Good afternoon. The target here was a gene transfer agent family protein from Sphingomonadaceae, and the stretch we worked with may be only one domain of it. Gene transfer agents are phage-like particles that carry DNA between bacteria. Every structure and outcome I describe was computed; nothing was measured in an assay, so whether any of these designs really binds is unknown.

Target sequence: MHTNPHQSRSAVLENVFVHDGYFRLALRIGELITLQEKTGVGPYVLANRIVHGEWRVTDITETVRLALIGGGMGEQQAYDLVTRAITPGNLMTYAGLAGEALFAAIMGVDDEQPEAIDGEGDEDPFPQTPVD

The binder was a minibinder of 75 residues.

Starting design: MKLSKEEIEILIAEVERMLRTFDRFAEKFLEQMEESKDNPETLERAKEKFEFLAIWYDVTAEELENLKEELERLQ

Folding the sequences together gives this model.
């Protein structure tokens, strides 16, 4: 068993309530590409559409489904959960979650480790090769 | 809203979690704006992220207020 001694990274949502359980949500580059194909717009446009209440149903269902997959759930399980969880009566709740997952994924690329500036011996000695 | 007290409490906890997510990003965007003062393109992107965050925060905070009011009505 791998313990998780701290909260998720900025791009990963931990302990997210979905329907009747708690799950991990993350949209990695593969899920974002698939989401772009499914919705017809880039992730930033999609997130902006969602926050302004201009979402389509598939914007919500596909974002949550793919985020469950990116968080580690199998594709079949994610489809089944979203199909049971998201209904016309609760779309607003899941619109908020979809938006949060997108926001975290888009903005989480800025959650990087500190890097050595002067080439410390325990990292890549040529991090600033100008030709590259 | 026809939710039970328990269901509203669960939703409040979820919305509070979402606000904590946005708080974390707000701190990062402020850091980026300070670090990017000499790079106009990067600074403008950080400002756009912060403005977008503000919209998300306002919508989420309003939802929290609505849920708390409904919970008080059931008590």
């Amino acid at each position: 068993m791998h313990t998780n001694p701290h909260q998720s990274r900025s791009a990963v949502l931990e302990n997210v309530f979905v329907h009747d359980g708690y799950f991990r949500l993350a949209l990695r580059i593969g899920e974002l590409i698939t989401l772009q194909e499914k919705t017809g717009v880039g992730p930033y446009v999609l997130a902006n559409r969602i926050v302004h209440g201009e979402w389509r149903v598939t914007d919500i269902t596909e974002t949550v489904r793919l985020a469950l997959i990116g968080g580690g759930m199998g594709e079949q399980q994610a489809y089944d959960l979203v199909t049971r969880a998201i209904t016309p009566g609760n779309l607003m709740t899941y619109a908020g979650l979809a938006g949060e997952a997108l926001f975290a994924a888009i903005m989480g690329v800025d959650d990087e480790q500190p890097e050595a500036i002067d080439g410390e011996g325990d990292e890549d000695p040529f991090p600033q090769t100008p030709v590259d | 809203m026809k939710l039970s007290k328990e269901e509203i409490e669960i939703l409040i906890a979820e919305v509070e979690r979402m606000l904590r997510t946005f708080d974390r990003f707000a701190e990062k965007f402020l850091e980026q704006m300070e670090e990017s003062k000499d790079n106009p393109e990067t600074l403008e992107r950080a400002k756009e992220k912060f403005e977008f965050l503000a919209i998300w925060y306002d919508v989420t905070a309003e939802e929290l207020e609505n849920l708390k009011e409904e919970l008080e009505r059931l008590q």

In the starting model, two binder helices lay against the target. On helix 1, Phe22, Phe25 and Phe29 lined up over the target's Phe103, with Phe25 and Phe29 also reaching Met107. On helix 2, Phe52 sat among the target's Tyr44, Ala47, Asn48, Phe103 and Met107, while Trp56 covered Ala47, Ile50, Val51, Gly99 and Phe103. Polar contacts framed this greasy center. The binder's Arg17 formed a salt bridge with the target's Glu100, Thr21 hydrogen-bonded to Glu100, Glu14 hydrogen-bonded to the backbone of Phe17, and Lys28 paired with Asp111.

Each mutant was compared with the running best, which at first was this starting design.

## F52V

For the F52V mutant, we'd expect binding to be weaker than the running best's. Position 52 is on the binder's helix 2, where Phe touched the target's Tyr44, Ala47, Asn48, Phe103 and Met107. With Val, the model no longer settled on a trustworthy placement, so no new contacts could be read. Val is still greasy but much smaller than Phe, and it probably filled that spot less well. The starting design stayed the running best.

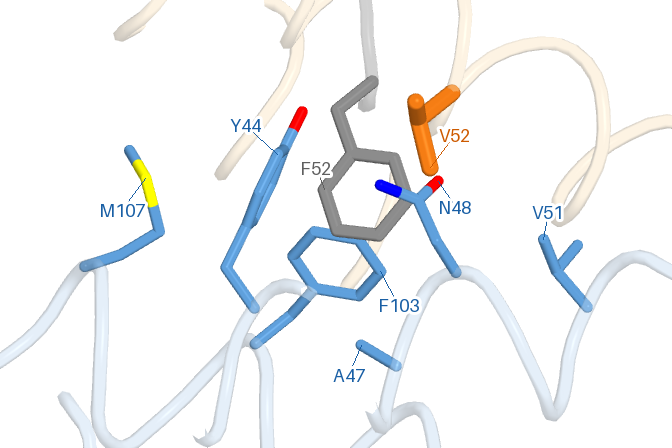
Close-up of F52V, with the old side chain in gray, the new one in orange and target residues, including Tyr44, Phe103 and Met107, in blue. The close-ups each come from a single predicted structure, whose polar contacts are dashed; some don't hold up in repeat predictions, and the text doesn't count them.

## F52S

Against the running best, F52S likely lost on predicted binding, and by a wide margin. The same Phe was replaced, this time by a side chain both small and polar. Again the model offered no dependable placement. Ser has little greasy surface to set against Phe103 and Met107 of the target, which plausibly explains the drop. The running best was unchanged.

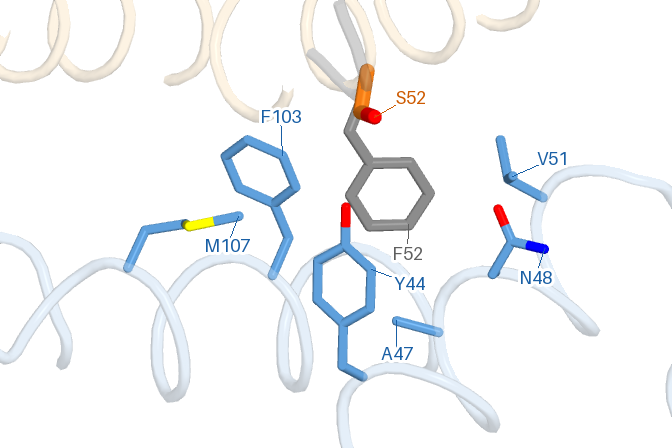
Close-up of F52S, laid onto the earlier design's pose, with the target's Tyr44, Ala47, Asn48, Phe103 and Met107.

## M18N

The predicted interface of M18N with the target was likely far worse than that of the running best. Met18, on the binder's helix 1, had rested against the target's Gly96 and Glu100. Asn is shorter and more polar, so it probably covered less of that surface, and the mutant's position on the target became uncertain. Two modest contacts don't fully explain so large a drop. The mutation was not kept.

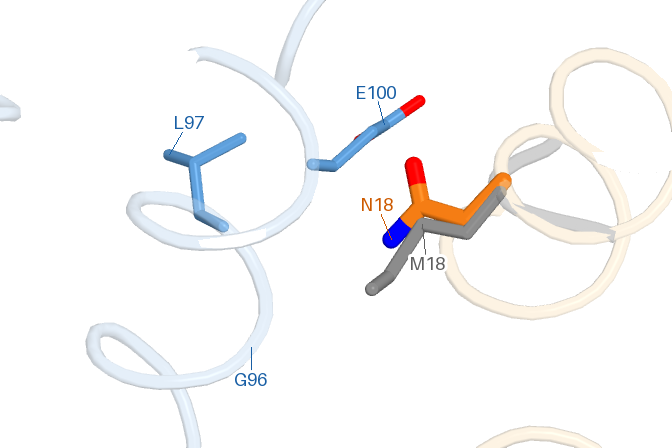
Close-up of M18N, laid onto the earlier design's pose, with the target's Gly96, Leu97 and Glu100.

## W56S

For the W56S mutant, we'd expect binding to be far weaker than the running best's. Trp56 was the broad side chain on helix 2 covering the target's Ala47, Ile50, Val51, Gly99 and Phe103. Ser is small and polar, and the model could not place the mutant with any confidence. The likely reason is the loss of greasy surface over a largely nonpolar patch. The starting design remained the running best.

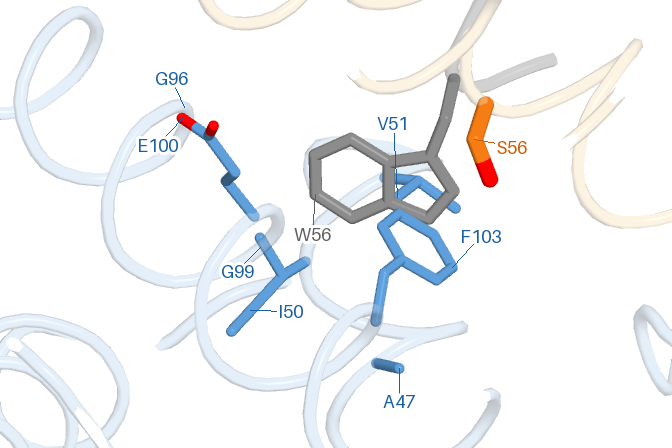
Close-up of W56S, with target residues including Ala47, Val51, Gly99 and Phe103.

## R17E, F22D, R24H and K28V

Against the running best, the mutant carrying R17E, F22D, R24H and K28V likely lost on predicted binding, by a wide margin. All four positions are on the binder's helix 1. Arg17 had its salt bridge with the target's Glu100 and also lay against Val16. Phe22 touched Glu100 and Phe103, Arg24 came only lightly near Ser10, and Lys28 paired with Asp111 and hydrogen-bonded to Ser10. None of the replacements had a reliable position. R17E and F22D would bring negative charge toward Glu100, a plausible source of repulsion, but the four changes came together and their shares can't be separated. None was carried forward.

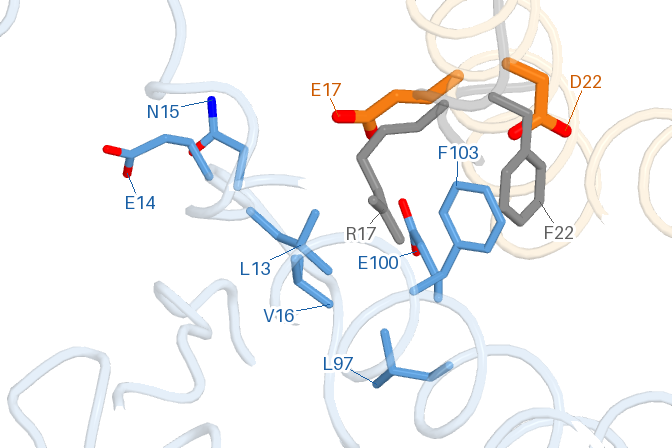
Close-up of R17E and F22D, laid onto the earlier design's pose, with target residues including Val16, Glu100 and Phe103.

## W56F

The predicted interface of W56F with the target was likely far better than that of the running best. Phe56 kept the contacts with the target's Ala47, Val51, Gly99 and Phe103 and gave up only the one with Ile50. Nearby, the binder's Ile55 gained contact with the target's His52. Phe is aromatic and greasy like Trp but smaller, so it may have fitted this patch with less crowding. W56F was carried forward and became part of the new running best.

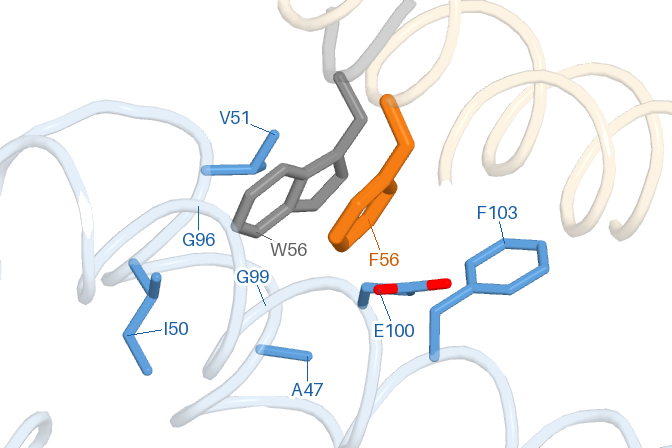
Close-up of W56F, with target residues including Ala47, Ile50, Val51, Gly99 and Phe103.

## L11Q

For the L11Q mutant, we'd expect binding to be stronger than the running best's. Leu11, on helix 1, had made only light contact with the target's Thr93. Gln11 stayed in light contact with Thr93 and also came near Phe17. A polar side chain may simply suit this lightly covered spot better than a greasy one, though such slight contacts don't settle the matter. L11Q joined W56F in the running best.

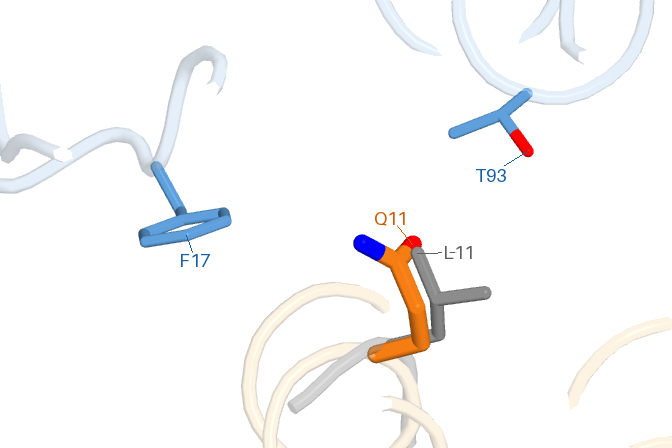
Close-up of L11Q, with the target's Phe17 and Thr93.

## I10L, F22V, F52M and F56H

Against the running best, the mutant with I10L, F22V, F52M and F56H likely lost on predicted binding, and heavily. Ile10 had touched the target's Phe17, and Phe22 had touched Glu100 and Phe103. Phe52 and Phe56 covered the greasy patch from Tyr44 to Met107. After the mutations, the model gave no clear seat for the binder. Three aromatic side chains were replaced at once, two by nonaromatic ones and one by the more polar His, and that may have weakened the center. No single mutation can be blamed. All four were dropped.

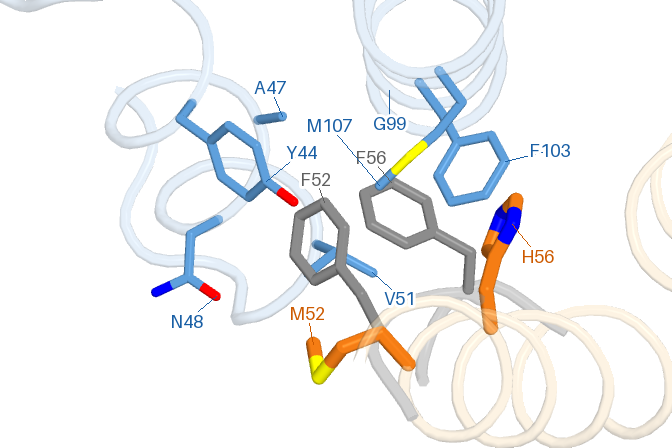
Close-up of F56H and F52M, laid onto the earlier design's pose, with target residues including Tyr44, Val51, Phe103 and Met107.

## E14M, R17H, K28R and F52V

The predicted interface of the E14M, R17H, K28R and F52V mutant was likely far worse than that of the running best. In the running best, Glu14 hydrogen-bonded to the backbone of the target's Phe17, although it also sat near Glu100, which has the same charge. Arg17 paired with Glu100, Lys28 paired with Asp111, and Phe52 filled its usual place. The mutant had no dependable pose. Met cannot replace Glu14's side-chain hydrogen bond, which may have contributed, but the four mutations can't be told apart here. The running best stood.

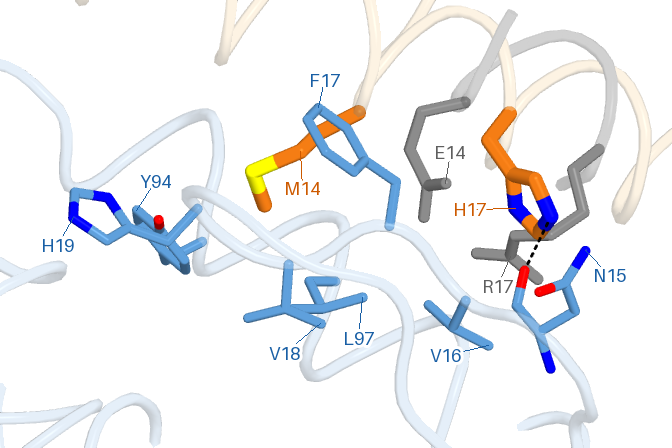
Close-up of E14M and R17H, with target residues including Val16, Phe17 and Leu97.

## K49L

For the K49L mutant, we'd expect binding to be far weaker than the running best's. Lys49, on helix 2, lay against the target's Met107 and formed a salt bridge with Asp110. Leu could in principle still meet Met107, but it has no charge to offer Asp110. Losing that pairing is a likely part of the cause. The model found no firm placement for the mutant, and Lys49 stayed.

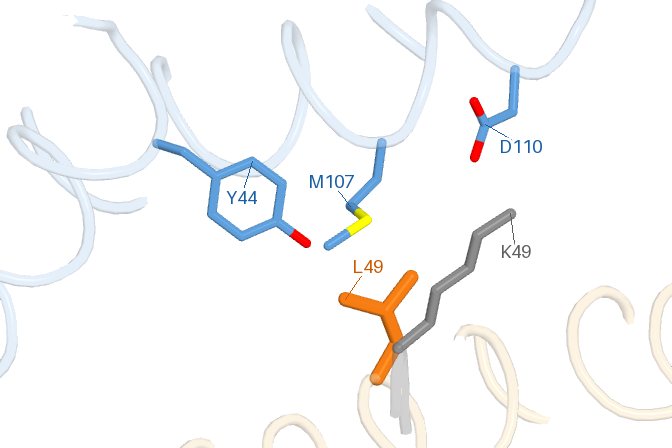
Close-up of K49L, laid onto the earlier design's pose, with the target's Tyr44, Met107 and Asp110.

## F25L, K49A, L53T and V59L

Against the running best, the mutant with F25L, K49A, L53T and V59L likely lost on predicted binding by a wide margin. Phe25 had been in contact with the target's Ser10, Phe103, Ala104, Met107 and Gly108. Lys49 had Met107 and Asp110, Leu53 had Phe103, and Val59 only grazed Val51. The mutant's pose was too uncertain to read. Together the mutations removed an aromatic ring, a positive charge and some greasy surface, any of which could matter. The result doesn't say which did, and none was kept.

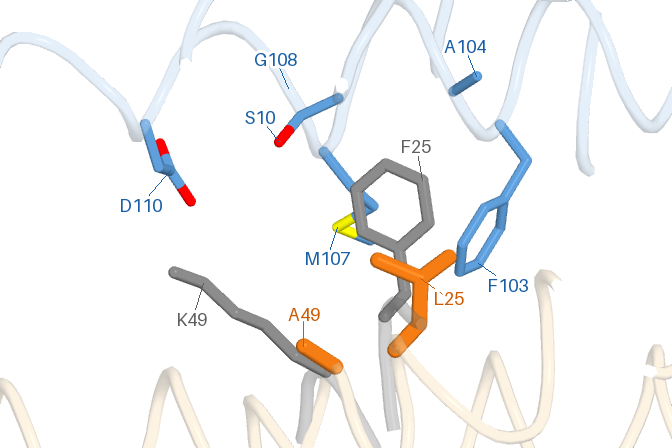
Close-up of F25L and K49A, laid onto the earlier design's pose, with target residues including Phe103, Met107 and Asp110.

## F52E

The predicted interface of F52E with the target was likely far worse than that of the running best. This put a negative charge where Phe52 had met Tyr44, Ala47, Asn48, Phe103 and Met107. The surroundings are mostly greasy, and a charged side chain probably pays a high price for leaving water there. No credible placement came out of the model. Phe52 stayed in the running best.

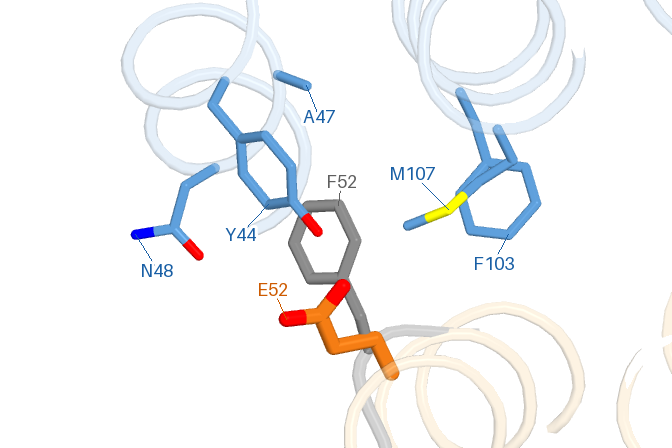
Close-up of F52E, laid onto the earlier design's pose, with the target's Tyr44, Ala47, Asn48, Phe103 and Met107.

## E14F

For the E14F mutant, we'd expect binding to be far weaker than the running best's. Glu14's side chain had hydrogen-bonded to the backbone of the target's Phe17 while also lying against that residue. Phe removes the like charge near Glu100, but its side chain can't form that hydrogen bond. The lost bond is the likelier explanation, though the mutant's pose was too unsure to confirm it. Glu14 was retained.

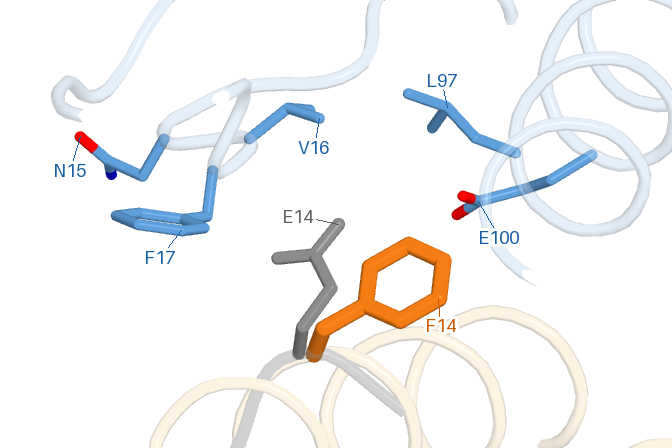
Close-up of E14F, laid onto the earlier design's pose, with target residues including Val16, Phe17 and Glu100.

## M18Q, T42R, E48D and I55E

Against the running best, the mutant with M18Q, T42R, E48D and I55E likely won on predicted binding. Gln18 kept contact with the target's Glu100 but lost the one with Gly96. At position 55, Ile had rested against Val51 and His52, and Glu instead hydrogen-bonded to His52. Positions 42 and 48 had no steady target contact before or after. The new polar contact with His52 may have helped, but nothing here isolates it from the other three mutations. All four were carried forward, alongside W56F and L11Q.

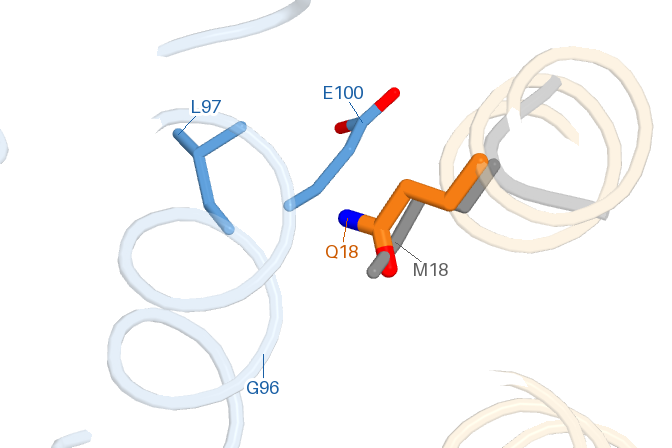
Close-up of M18Q, with the target's Gly96, Leu97 and Glu100.

## F52V on the updated background

The predicted interface of F52V, now made in the updated running best, was likely worse than that of the running best. This time the pose could be read. Val52 kept the target's Asn48 and Phe103 but lost Tyr44 and Met107. Some neighbors compensated: Lys28 reached Met107, Lys49 moved from Met107 to Tyr44, and the backbone of Asp48 hydrogen-bonded to Tyr44. Meanwhile, Phe22 lost Phe103 and Phe25 lost Gly108. Val's smaller size again seems the simplest reason. Phe52 stayed.

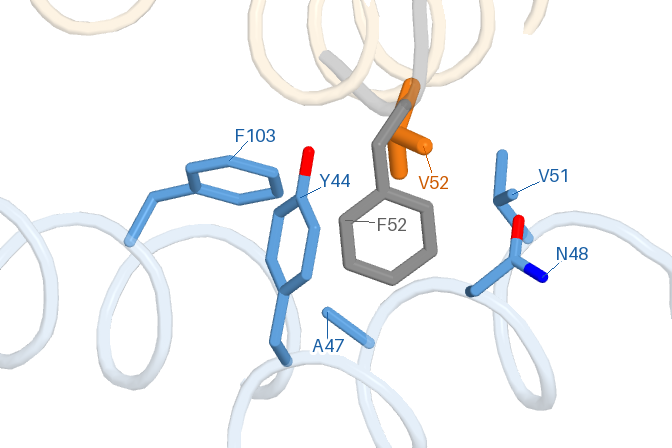
Close-up of F52V, with the old binder laid onto the new pose and target residues including Tyr44, Asn48 and Phe103.

## K28R

For the K28R mutant, we'd expect binding to be on par with the running best's. In this background, Lys28 was only lightly in contact with the target's Asp110 and Asp111. Arg28 lay more firmly against Asp111. Both side chains are positive, and both suit an acidic stretch, which probably explains the tie. The running best kept Lys28.

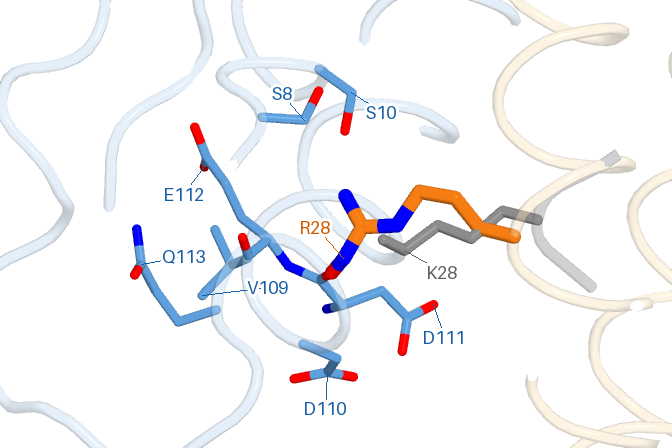
Close-up of K28R, with target residues including Ser10, Asp110 and Asp111.

## E14D

Against the running best, E14D likely tied on predicted binding. Asp14 kept both the contact with the target's Phe17 and the side-chain hydrogen bond to its backbone. The shorter Asp no longer showed the close approach to Glu100, yet that brought no visible gain. Keeping the same acidic group probably mattered most. Glu14 remained in the running best.

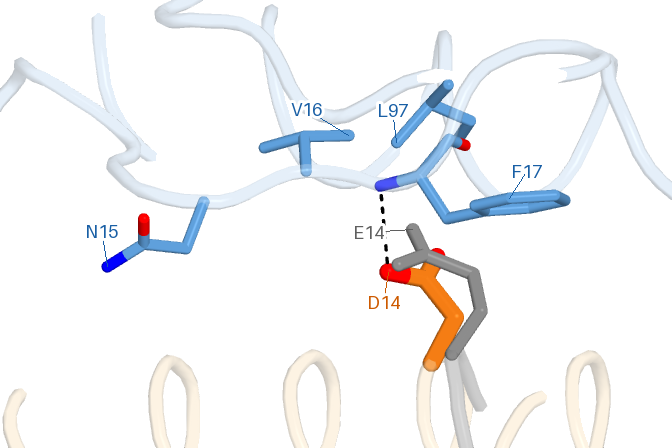
Close-up of E14D, with the target's Asn15, Val16, Phe17 and Leu97.

## F25Y

The predicted interface of F25Y with the target was likely far worse than that of the running best. Tyr25 kept Phe103 and Ala104 and gained Val109, but lost Ser10, Met107 and Gly108. The whole pose shifted: the binder's Phe52 picked up Ala47, while Arg17 let go of Val16. Tyr is Phe with one added hydroxyl, and that extra bulk and polarity probably sat poorly in a tight, greasy spot. Phe25 stayed.

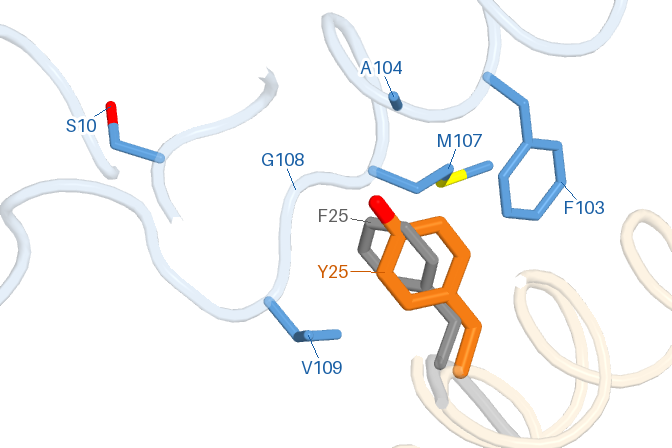
Close-up of F25Y, with target residues including Phe103, Ala104, Met107 and Val109.

## R45K

For the R45K mutant, we'd expect binding to be on par with the running best's. Arg45, on helix 2, had only a faint contact with the target's Glu120, and Lys45 had no steady one. With so little at stake there, a tie is unsurprising. Arg45 was kept.

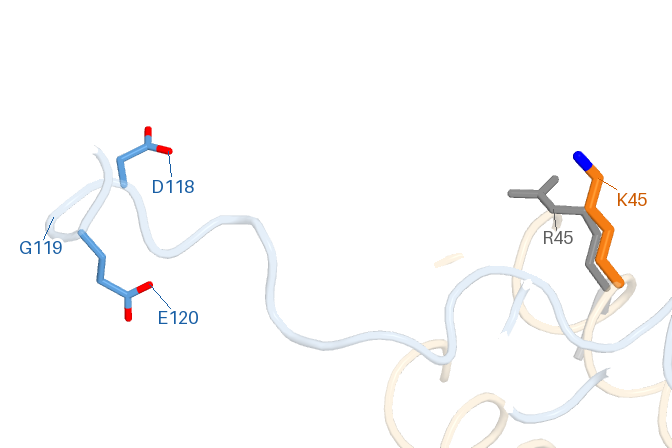
Close-up of R45K, with the target's Asp118, Gly119 and Glu120.

## The overall best

The overall best was the mutant that brought in M18Q, T42R, E48D and I55E on top of W56F and L11Q. Its interface was modelled with confidence, and its predicted binding was far better than the starting design's.

Final design: MKLSKEEIEIQIAEVERQLRTFDRFAEKFLEQMEESKDNPERLERAKDKFEFLAEFYDVTAEELENLKEELERLQ

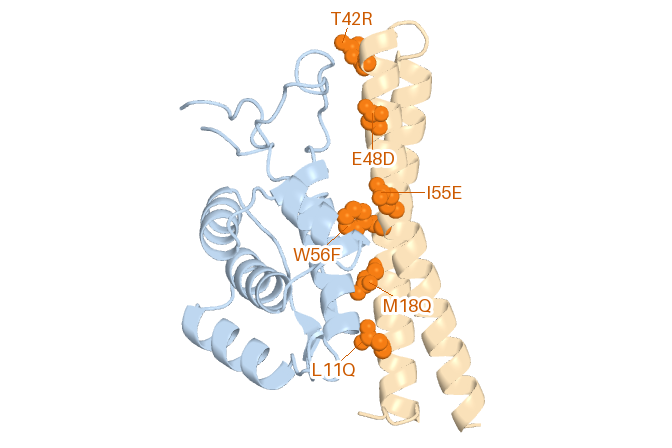
The whole final complex, with the target in pale blue, the binder in pale orange and the side chains that differ from the start as orange spheres.

## What this target wants from a binder

The predictions favor an aromatic, greasy center over the target's Phe103 and Met107, with polar side chains around it. At position 52, Phe was favored: Val was worse on two backgrounds, and Ser and Glu were far worse. At 56, Phe was favored over Trp, and Ser fared badly. At 25, Phe was favored, and even Tyr was costly. Met at 52, His at 56 and Leu at 25 appeared only in groups that did poorly, so their own effects remain open.

Around that center, charge and hydrogen bonding seem to matter. Position 14 favors an acid that can reach the backbone of Phe17; Glu and Asp were level, and Phe was far worse. Position 49 favors Lys, near Met107 and Asp110. Position 28 accepts Lys or Arg beside the acidic loop. Arg17 pairs with Glu100 and looks worth keeping, though it was changed only alongside other residues.

At the lightly covered position 11, Gln was favored over Leu. Gln18 and Glu55 belong to a favored group, but their separate value is unproven; Asn at 18 was far worse in the starting background. Position 45 seems to tolerate either Arg or Lys.

What the predictions advise against is shrinking the central aromatics, putting polar or charged groups among them, and giving up the partners of Phe17 and Asp110. Adding negative charge near Glu100 also looks risky, though that rests on a group of mutations and not on a single clean comparison.